# Designing an antibody against bacterioferritin-associated ferredoxin

The target is bacterioferritin-associated ferredoxin, a small bacterial iron-sulfur protein. The site combines a glycine-rich loop with neighbouring helices bearing charged and hydrophobic side chains.

Target sequence: MYICICNAIRECELRKAARQFGGGGAESVYAKMGKAPNCGHCLEEADEIVQEEREALFEASSAA

Starting antibody Fv: VH: EVQLVESGGGLVQPGGSLRLSCAASGFTYGIYSTHWVRQAPGKGLEWVAYINTNLGEIYYADSVKGRFTISADTSKNTAYLQMNSLRAEDTAVYYCARAPDVSPRYRAYTNLFVYWGQGTLVTVSS VL: DIQMTQSPSSLSASVGDRVTITCRASQSISNFLAWYQQKPGKAPKLLIYSASRLLSGVPSRFSGSRSGTDFTLTISSLQPEDFATYYCQQDYSDLPTFGQGTKVEIK

All structures and binding outcomes here are computed predictions, with no measured affinities behind them. HC and LC mark the antibody's heavy and light chains, each numbered sequentially; residues without either label belong to the target. Each variant is built on and compared with the reference, the best design so far.

## 1. LC Y92N

Q: True or false: LC Y92N is predicted to outperform the reference.

A: False, it would underperform. In CDR-L3, LC Y92 lies against G25 and D47, hydrogen-bonding to the G25 backbone and to D47. Asparagine gives no reliable pose, perhaps because it is too short to span both.

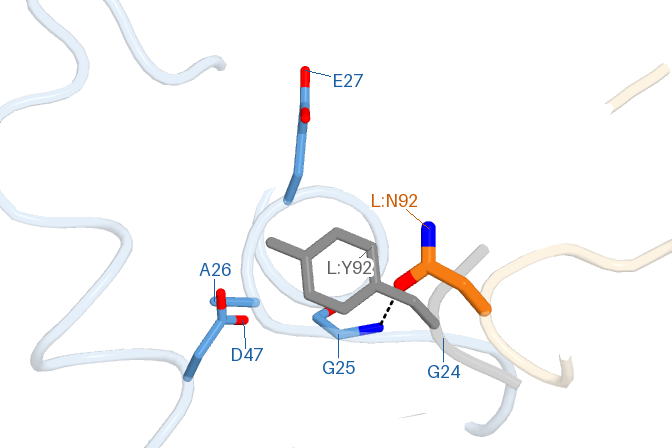
LC Y92N near G25 and D47, with the old side chain gray, the new one orange and target residues blue. Here and below, any dashes link polar atoms that lie close in one sampled model; the description keeps to bonds found in a majority of the models.

## 2. LC D91N

Q: Is predicted binding preserved with LC D91N?

A: Preserved and improved. This CDR-L3 position gives up its salt bridge with R54 and only brushes G23 and G24, while LC N31 gains a backbone hydrogen bond to Q51. The charge may cost more to bury than it repays. This variant becomes the reference.

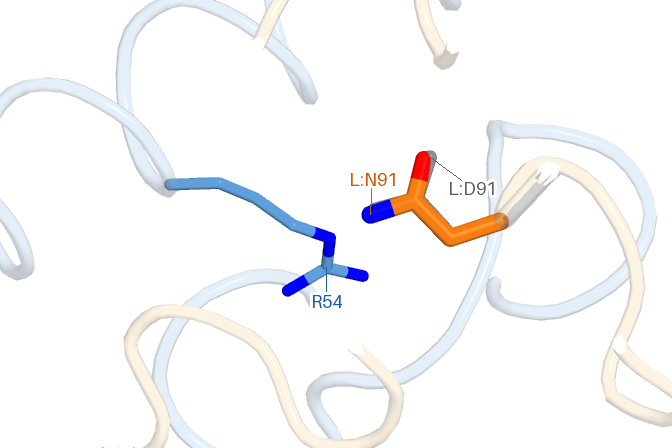
LC D91N with target R54.

## 3. LC S93G

Q: Does LC S93G improve or worsen modelled binding?

A: It worsens it. The serine has no lasting target contact, and glycine merely grazes G24 and S28. Next door, LC D94 loses its salt bridge with K32. Glycine may loosen CDR-L3.

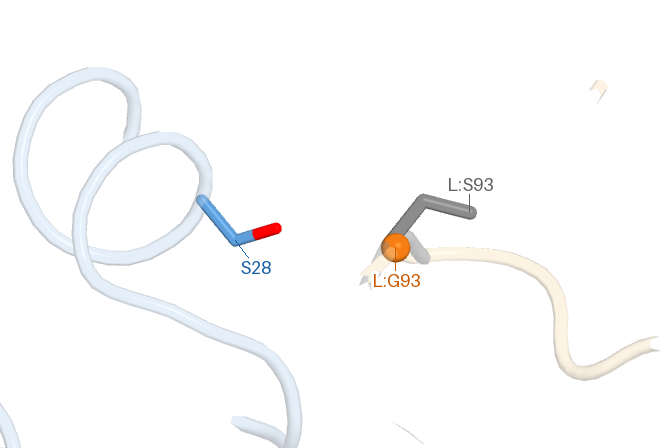
LC S93G with target S28.

## 4. LC Y92L

Q: Does LC Y92L leave predicted binding unchanged?

A: No, it falls sharply, and no dependable pose emerges. Leucine is hydrophobic but lacks the flat ring and hydroxyl that tyrosine offers G25 and D47.

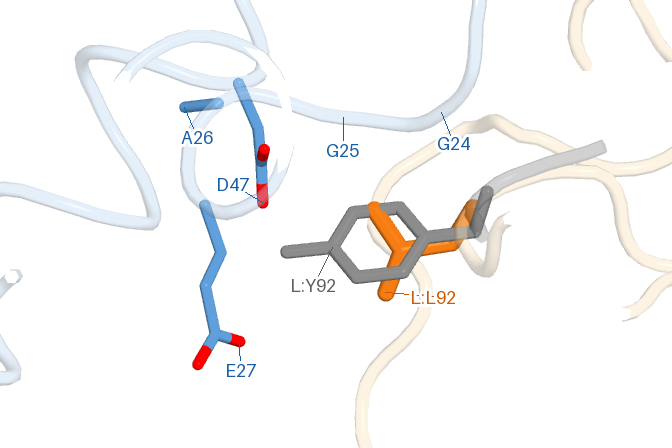
LC Y92L near target G25 and D47.

## 5. LC Y92F

Q: Would LC Y92F give a stronger or weaker predicted binder?

A: Much weaker, with an uncertain pose. Phenylalanine keeps the ring and removes only the hydroxyl, suggesting that the hydrogen bond to D47 matters greatly.

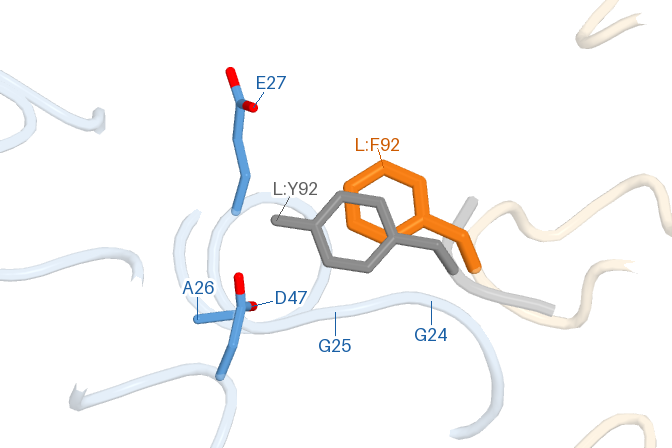
LC Y92F near target G25 and D47.

## 6. LC Y49A

Q: Is modelled binding diminished with LC Y49A?

A: Yes, diminished. Framework residue LC Y49 rests on F58 and hydrogen-bonds to E59; alanine reaches neither. HC L112 also leaves F58, and although LC R53 moves against it, that apparently cannot replace the ring.

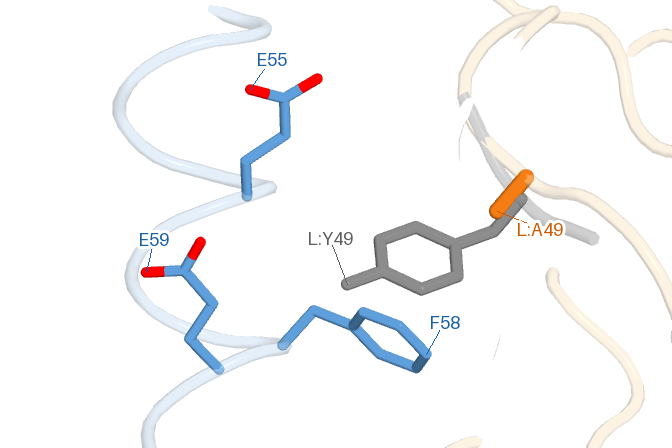
LC Y49A with target E55, F58 and E59.

## 7. LC S30R

Q: True or false: LC S30R is predicted to outperform the reference.

A: False, it would fall far short. In CDR-L1, the serine sits against D47. Arginine adds salt bridges with D47 and E48 and touches E44, while LC F32 loses V50. The new contacts look attractive and do not explain so large a drop.

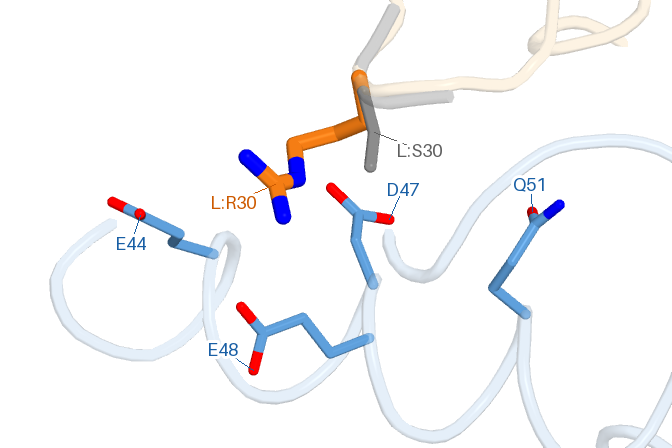
LC S30R with target E44, D47 and E48.

## 8. LC S30D

Q: Is predicted binding preserved with LC S30D?

A: No, it is greatly reduced, and the pose is unresolved. Aspartate could repel D47, but since arginine also fares poorly, this spot may simply prefer a small, neutral residue.

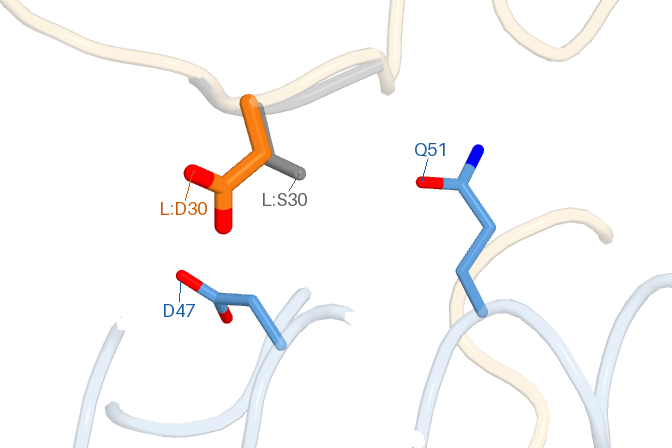
LC S30D laid onto the earlier design's pose, with target D47 and Q51.

## 9. LC D94Y

Q: Does LC D94Y improve or worsen modelled binding?

A: Neither; it looks neutral. The CDR-L3 aspartate hydrogen-bonds to S28 and pairs with K32, whereas tyrosine only skims S28. HC P100 gains contact with S61. The salt bridge seems dispensable, and the reference stays.

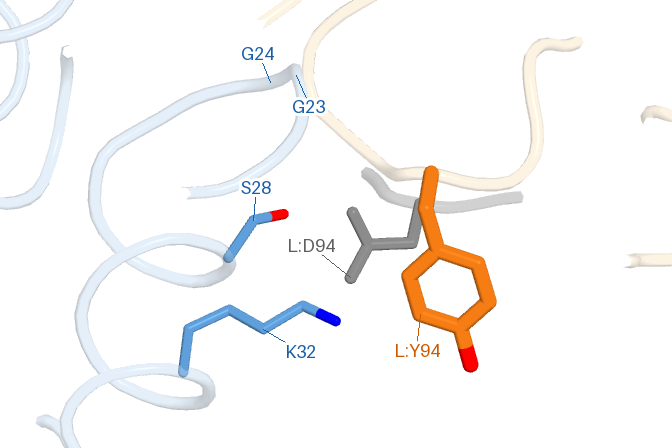
LC D94Y with target S28 and K32.

## 10. LC N31Q

Q: Does LC N31Q leave predicted binding unchanged?

A: No, it goes down. This CDR-L1 position trades its backbone hydrogen bond to Q51 for simple packing, and LC Y49 loses its bond to E59. The longer side chain may shift the fit along the helix.

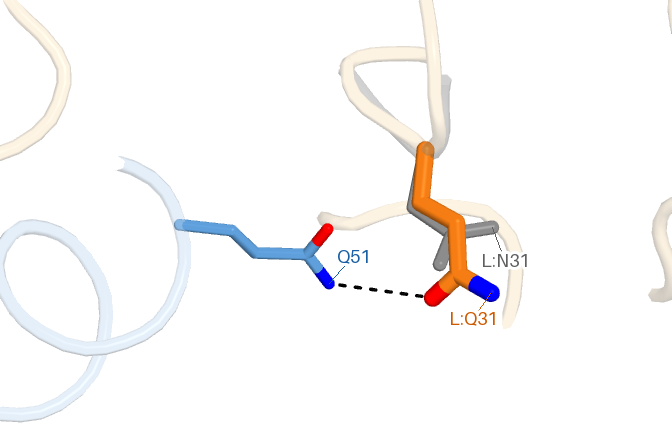
LC N31Q with target Q51.

## 11. HC A108M + LC S30Y + LC S50L

Q: Would HC A108M + LC S30Y + LC S50L give a stronger or weaker predicted binder?

A: Far weaker, with no trustworthy pose. In the reference, HC A108 in CDR-H3 nestles against L57 and F58, LC S30 meets D47, and LC S50 in CDR-L2 hydrogen-bonds to Q51 and E55. Every swap adds bulk, so crowding is plausible, but none can be singled out.

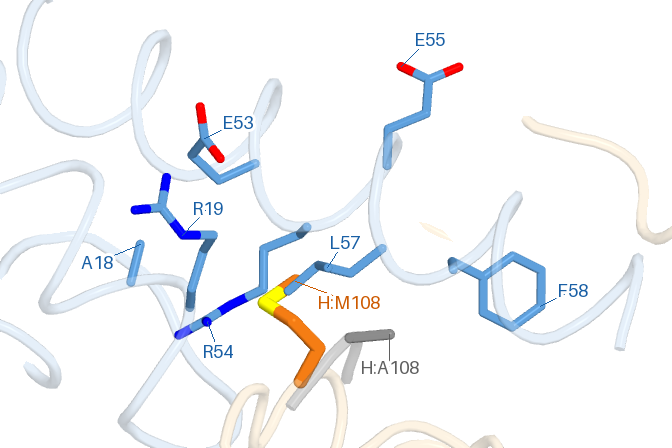
HC A108M near target R54, L57 and F58.

## 12. LC S30F + LC F32V + LC Y92F

Q: Is modelled binding diminished with LC S30F + LC F32V + LC Y92F?

A: Yes, severely, and the pose is undetermined. The swaps put a ring beside D47, remove the CDR-L1 ring covering G25, V50 and Q51, and delete the tyrosine hydroxyl. LC Y92F is very damaging alone, so the others' effects remain unknown.

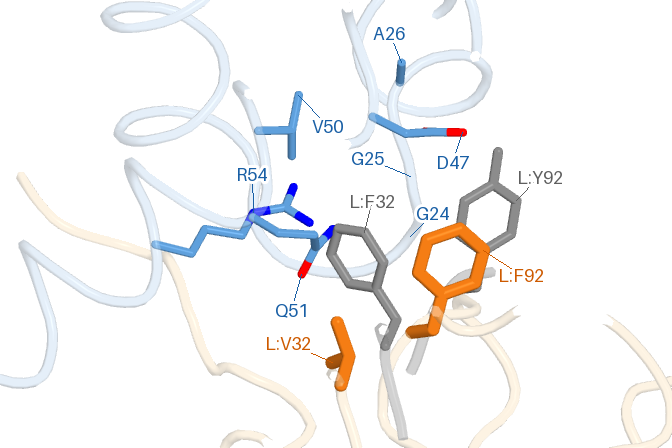
LC Y92F and LC F32V near target G25, D47, V50 and Q51.

## 13. LC N91F

Q: True or false: LC N91F is predicted to outperform the reference.

A: True, it would. Like asparagine, phenylalanine hardly meets the target, just brushing G24. The effect may be indirect: HC A108 gains contact with R54 and HC Y109 hydrogen-bonds to E55, although LC S50 and the LC N31 backbone lose bonds to Q51. This variant becomes the reference.

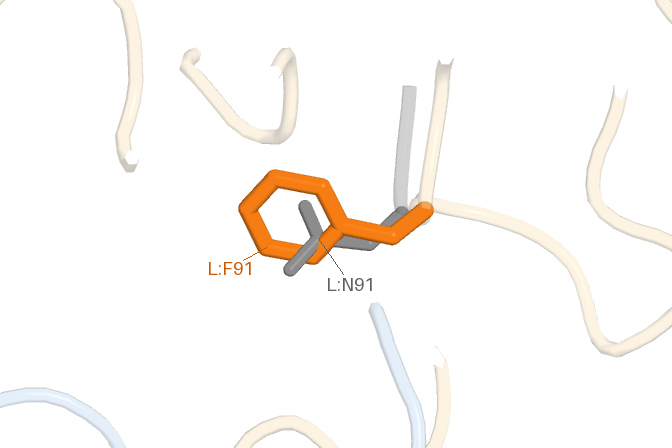
LC N91F, with no target residue close enough to be drawn.

## 14. HC S33G + LC N31S + LC F91N

Q: Is predicted binding preserved with HC S33G + LC N31S + LC F91N?

A: Preserved and improved. LC S31 adds a backbone hydrogen bond to Q51 alongside the side-chain kind that asparagine makes, and HC Y109 switches its hydrogen bond from E55 to Q51. HC position 33, in CDR-H1, has no stable target contact either way, and LC N91 only skirts the glycine loop. A better fit around Q51 may help, but no single swap can take credit. All are carried into the new reference.

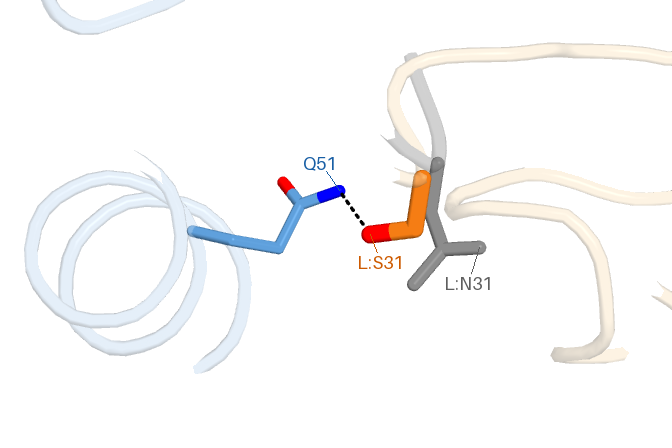
LC N31S with target Q51.

## 15. LC N91L

Q: Does LC N91L improve or worsen modelled binding?

A: Neither; it is about level. Leucine also scarcely reaches the glycine loop. HC Y109 and HC T110 gain backbone hydrogen bonds with G22, while HC T110 stops packing on G23. LC position 91 seems to accept varied neutral residues. The reference stays.

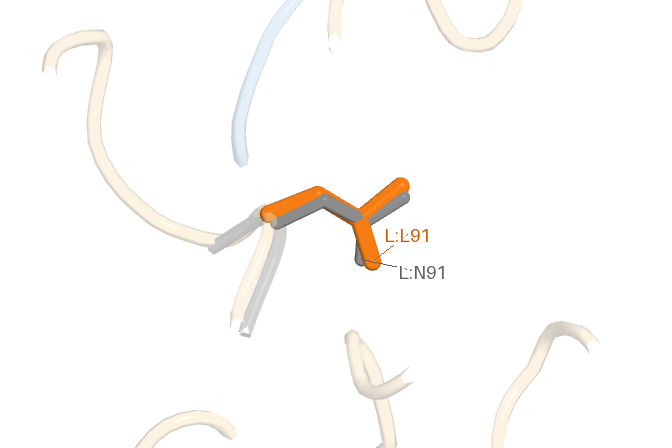
LC N91L, with no target residue near enough to be drawn.

## 16. HC V102Y + HC R107P + HC T110A

Q: Does HC V102Y + HC R107P + HC T110A leave predicted binding unchanged?

A: No, it drops. Within CDR-H3, tyrosine keeps valine's L57 contact but exchanges F58 and S61 for A60. Proline, which has no backbone NH, loses the bond to R19 and leans on Q20 and G22. Alanine replaces threonine's hydrogen bond to G23 with a backbone bond to G22. Any of these could contribute.

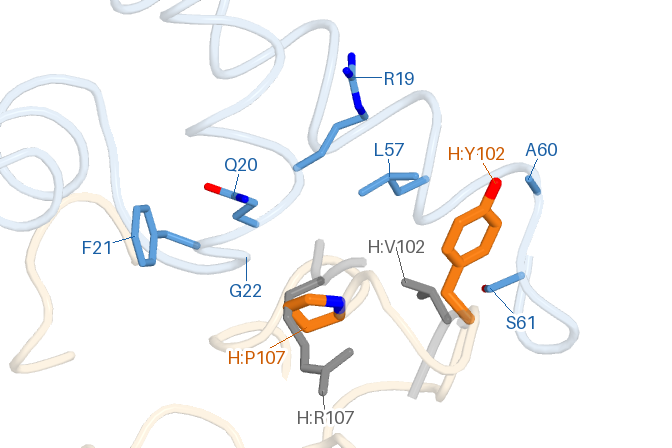
HC R107P and HC V102Y near target R19, Q20, G22 and L57.

## 17. HC R107Y

Q: Would HC R107Y give a stronger or weaker predicted binder?

A: Neither; it is comparable. Tyrosine keeps the backbone hydrogen bond with R19 and adds packing on Q20, F21 and G22. HC V102 and HC Y106 both leave L57, possibly cancelling the gain. The reference stays.

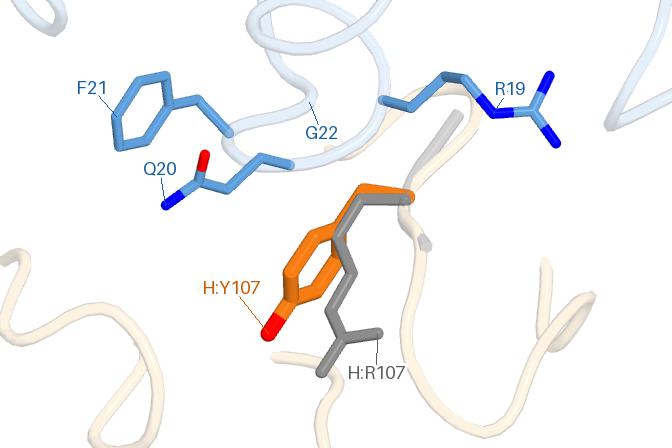
HC R107Y with target R19, Q20, F21 and G22.

## 18. LC S30N + LC Y49N + LC D94Y

Q: Is modelled binding diminished with LC S30N + LC Y49N + LC D94Y?

A: Yes, greatly, and no convincing pose remains. The swaps alter the contact with D47, remove the ring on F58 and E59, and drop the charge facing K32. LC D94Y alone is neutral on an earlier reference, so suspicion falls on the others, though neither is isolated.

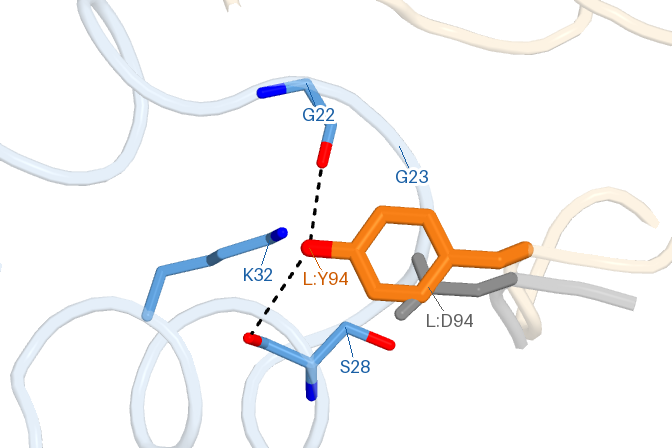
LC D94Y near target S28 and K32.

## What this target wants

The best design is variant 14, which differs from the start by HC S33G + LC N31S + LC D91N. It is predicted to bind far better, with a confidently modelled interface.

Final sequence: VH: EVQLVESGGGLVQPGGSLRLSCAASGFTYGIYGTHWVRQAPGKGLEWVAYINTNLGEIYYADSVKGRFTISADTSKNTAYLQMNSLRAEDTAVYYCARAPDVSPRYRAYTNLFVYWGQGTLVTVSS VL: DIQMTQSPSSLSASVGDRVTITCRASQSISSFLAWYQQKPGKAPKLLIYSASRLLSGVPSRFSGSRSGTDFTLTISSLQPEDFATYYCQQNYSDLPTFGQGTKVEIK

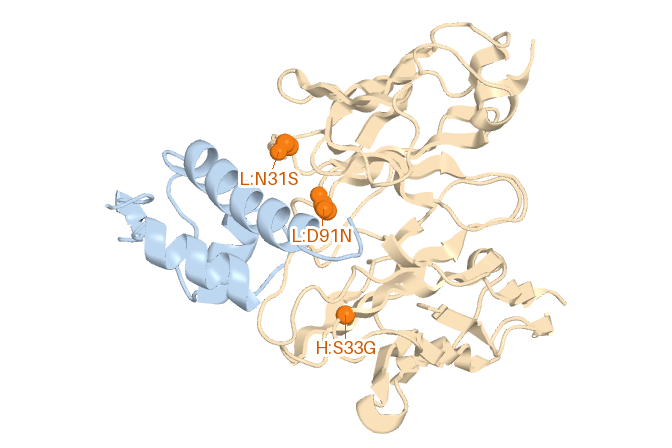
The final complex, with the target pale blue, the binder pale orange and side chains that differ from the start as orange spheres.

The predictions favor tyrosine at LC 92, with its ring on the glycine loop and its hydroxyl available to D47, and a small serine at LC 30 beside that same acid. They also favor tyrosine at LC 49, against F58 and E59, and a neutral residue at LC 91.

In the model, Q51 takes hydrogen bonds from LC S31, LC S50 and HC Y109, while LC F32 covers V50 and the loop. Hydrophobic CDR-H3 residues, including HC V102, HC A108 and HC L112, gather on the L57 and F58 patch, and LC R53 pairs with E55 and E59. Most of these are not tested singly. LC 94 and HC 107 each tolerate tyrosine.

The predictions argue against replacing LC Y92, putting either charge at LC 30, trimming LC Y49 to alanine, lengthening LC 31 to glutamine, or placing glycine at LC 93. A salt bridge alone is no reason to expect tighter binding here.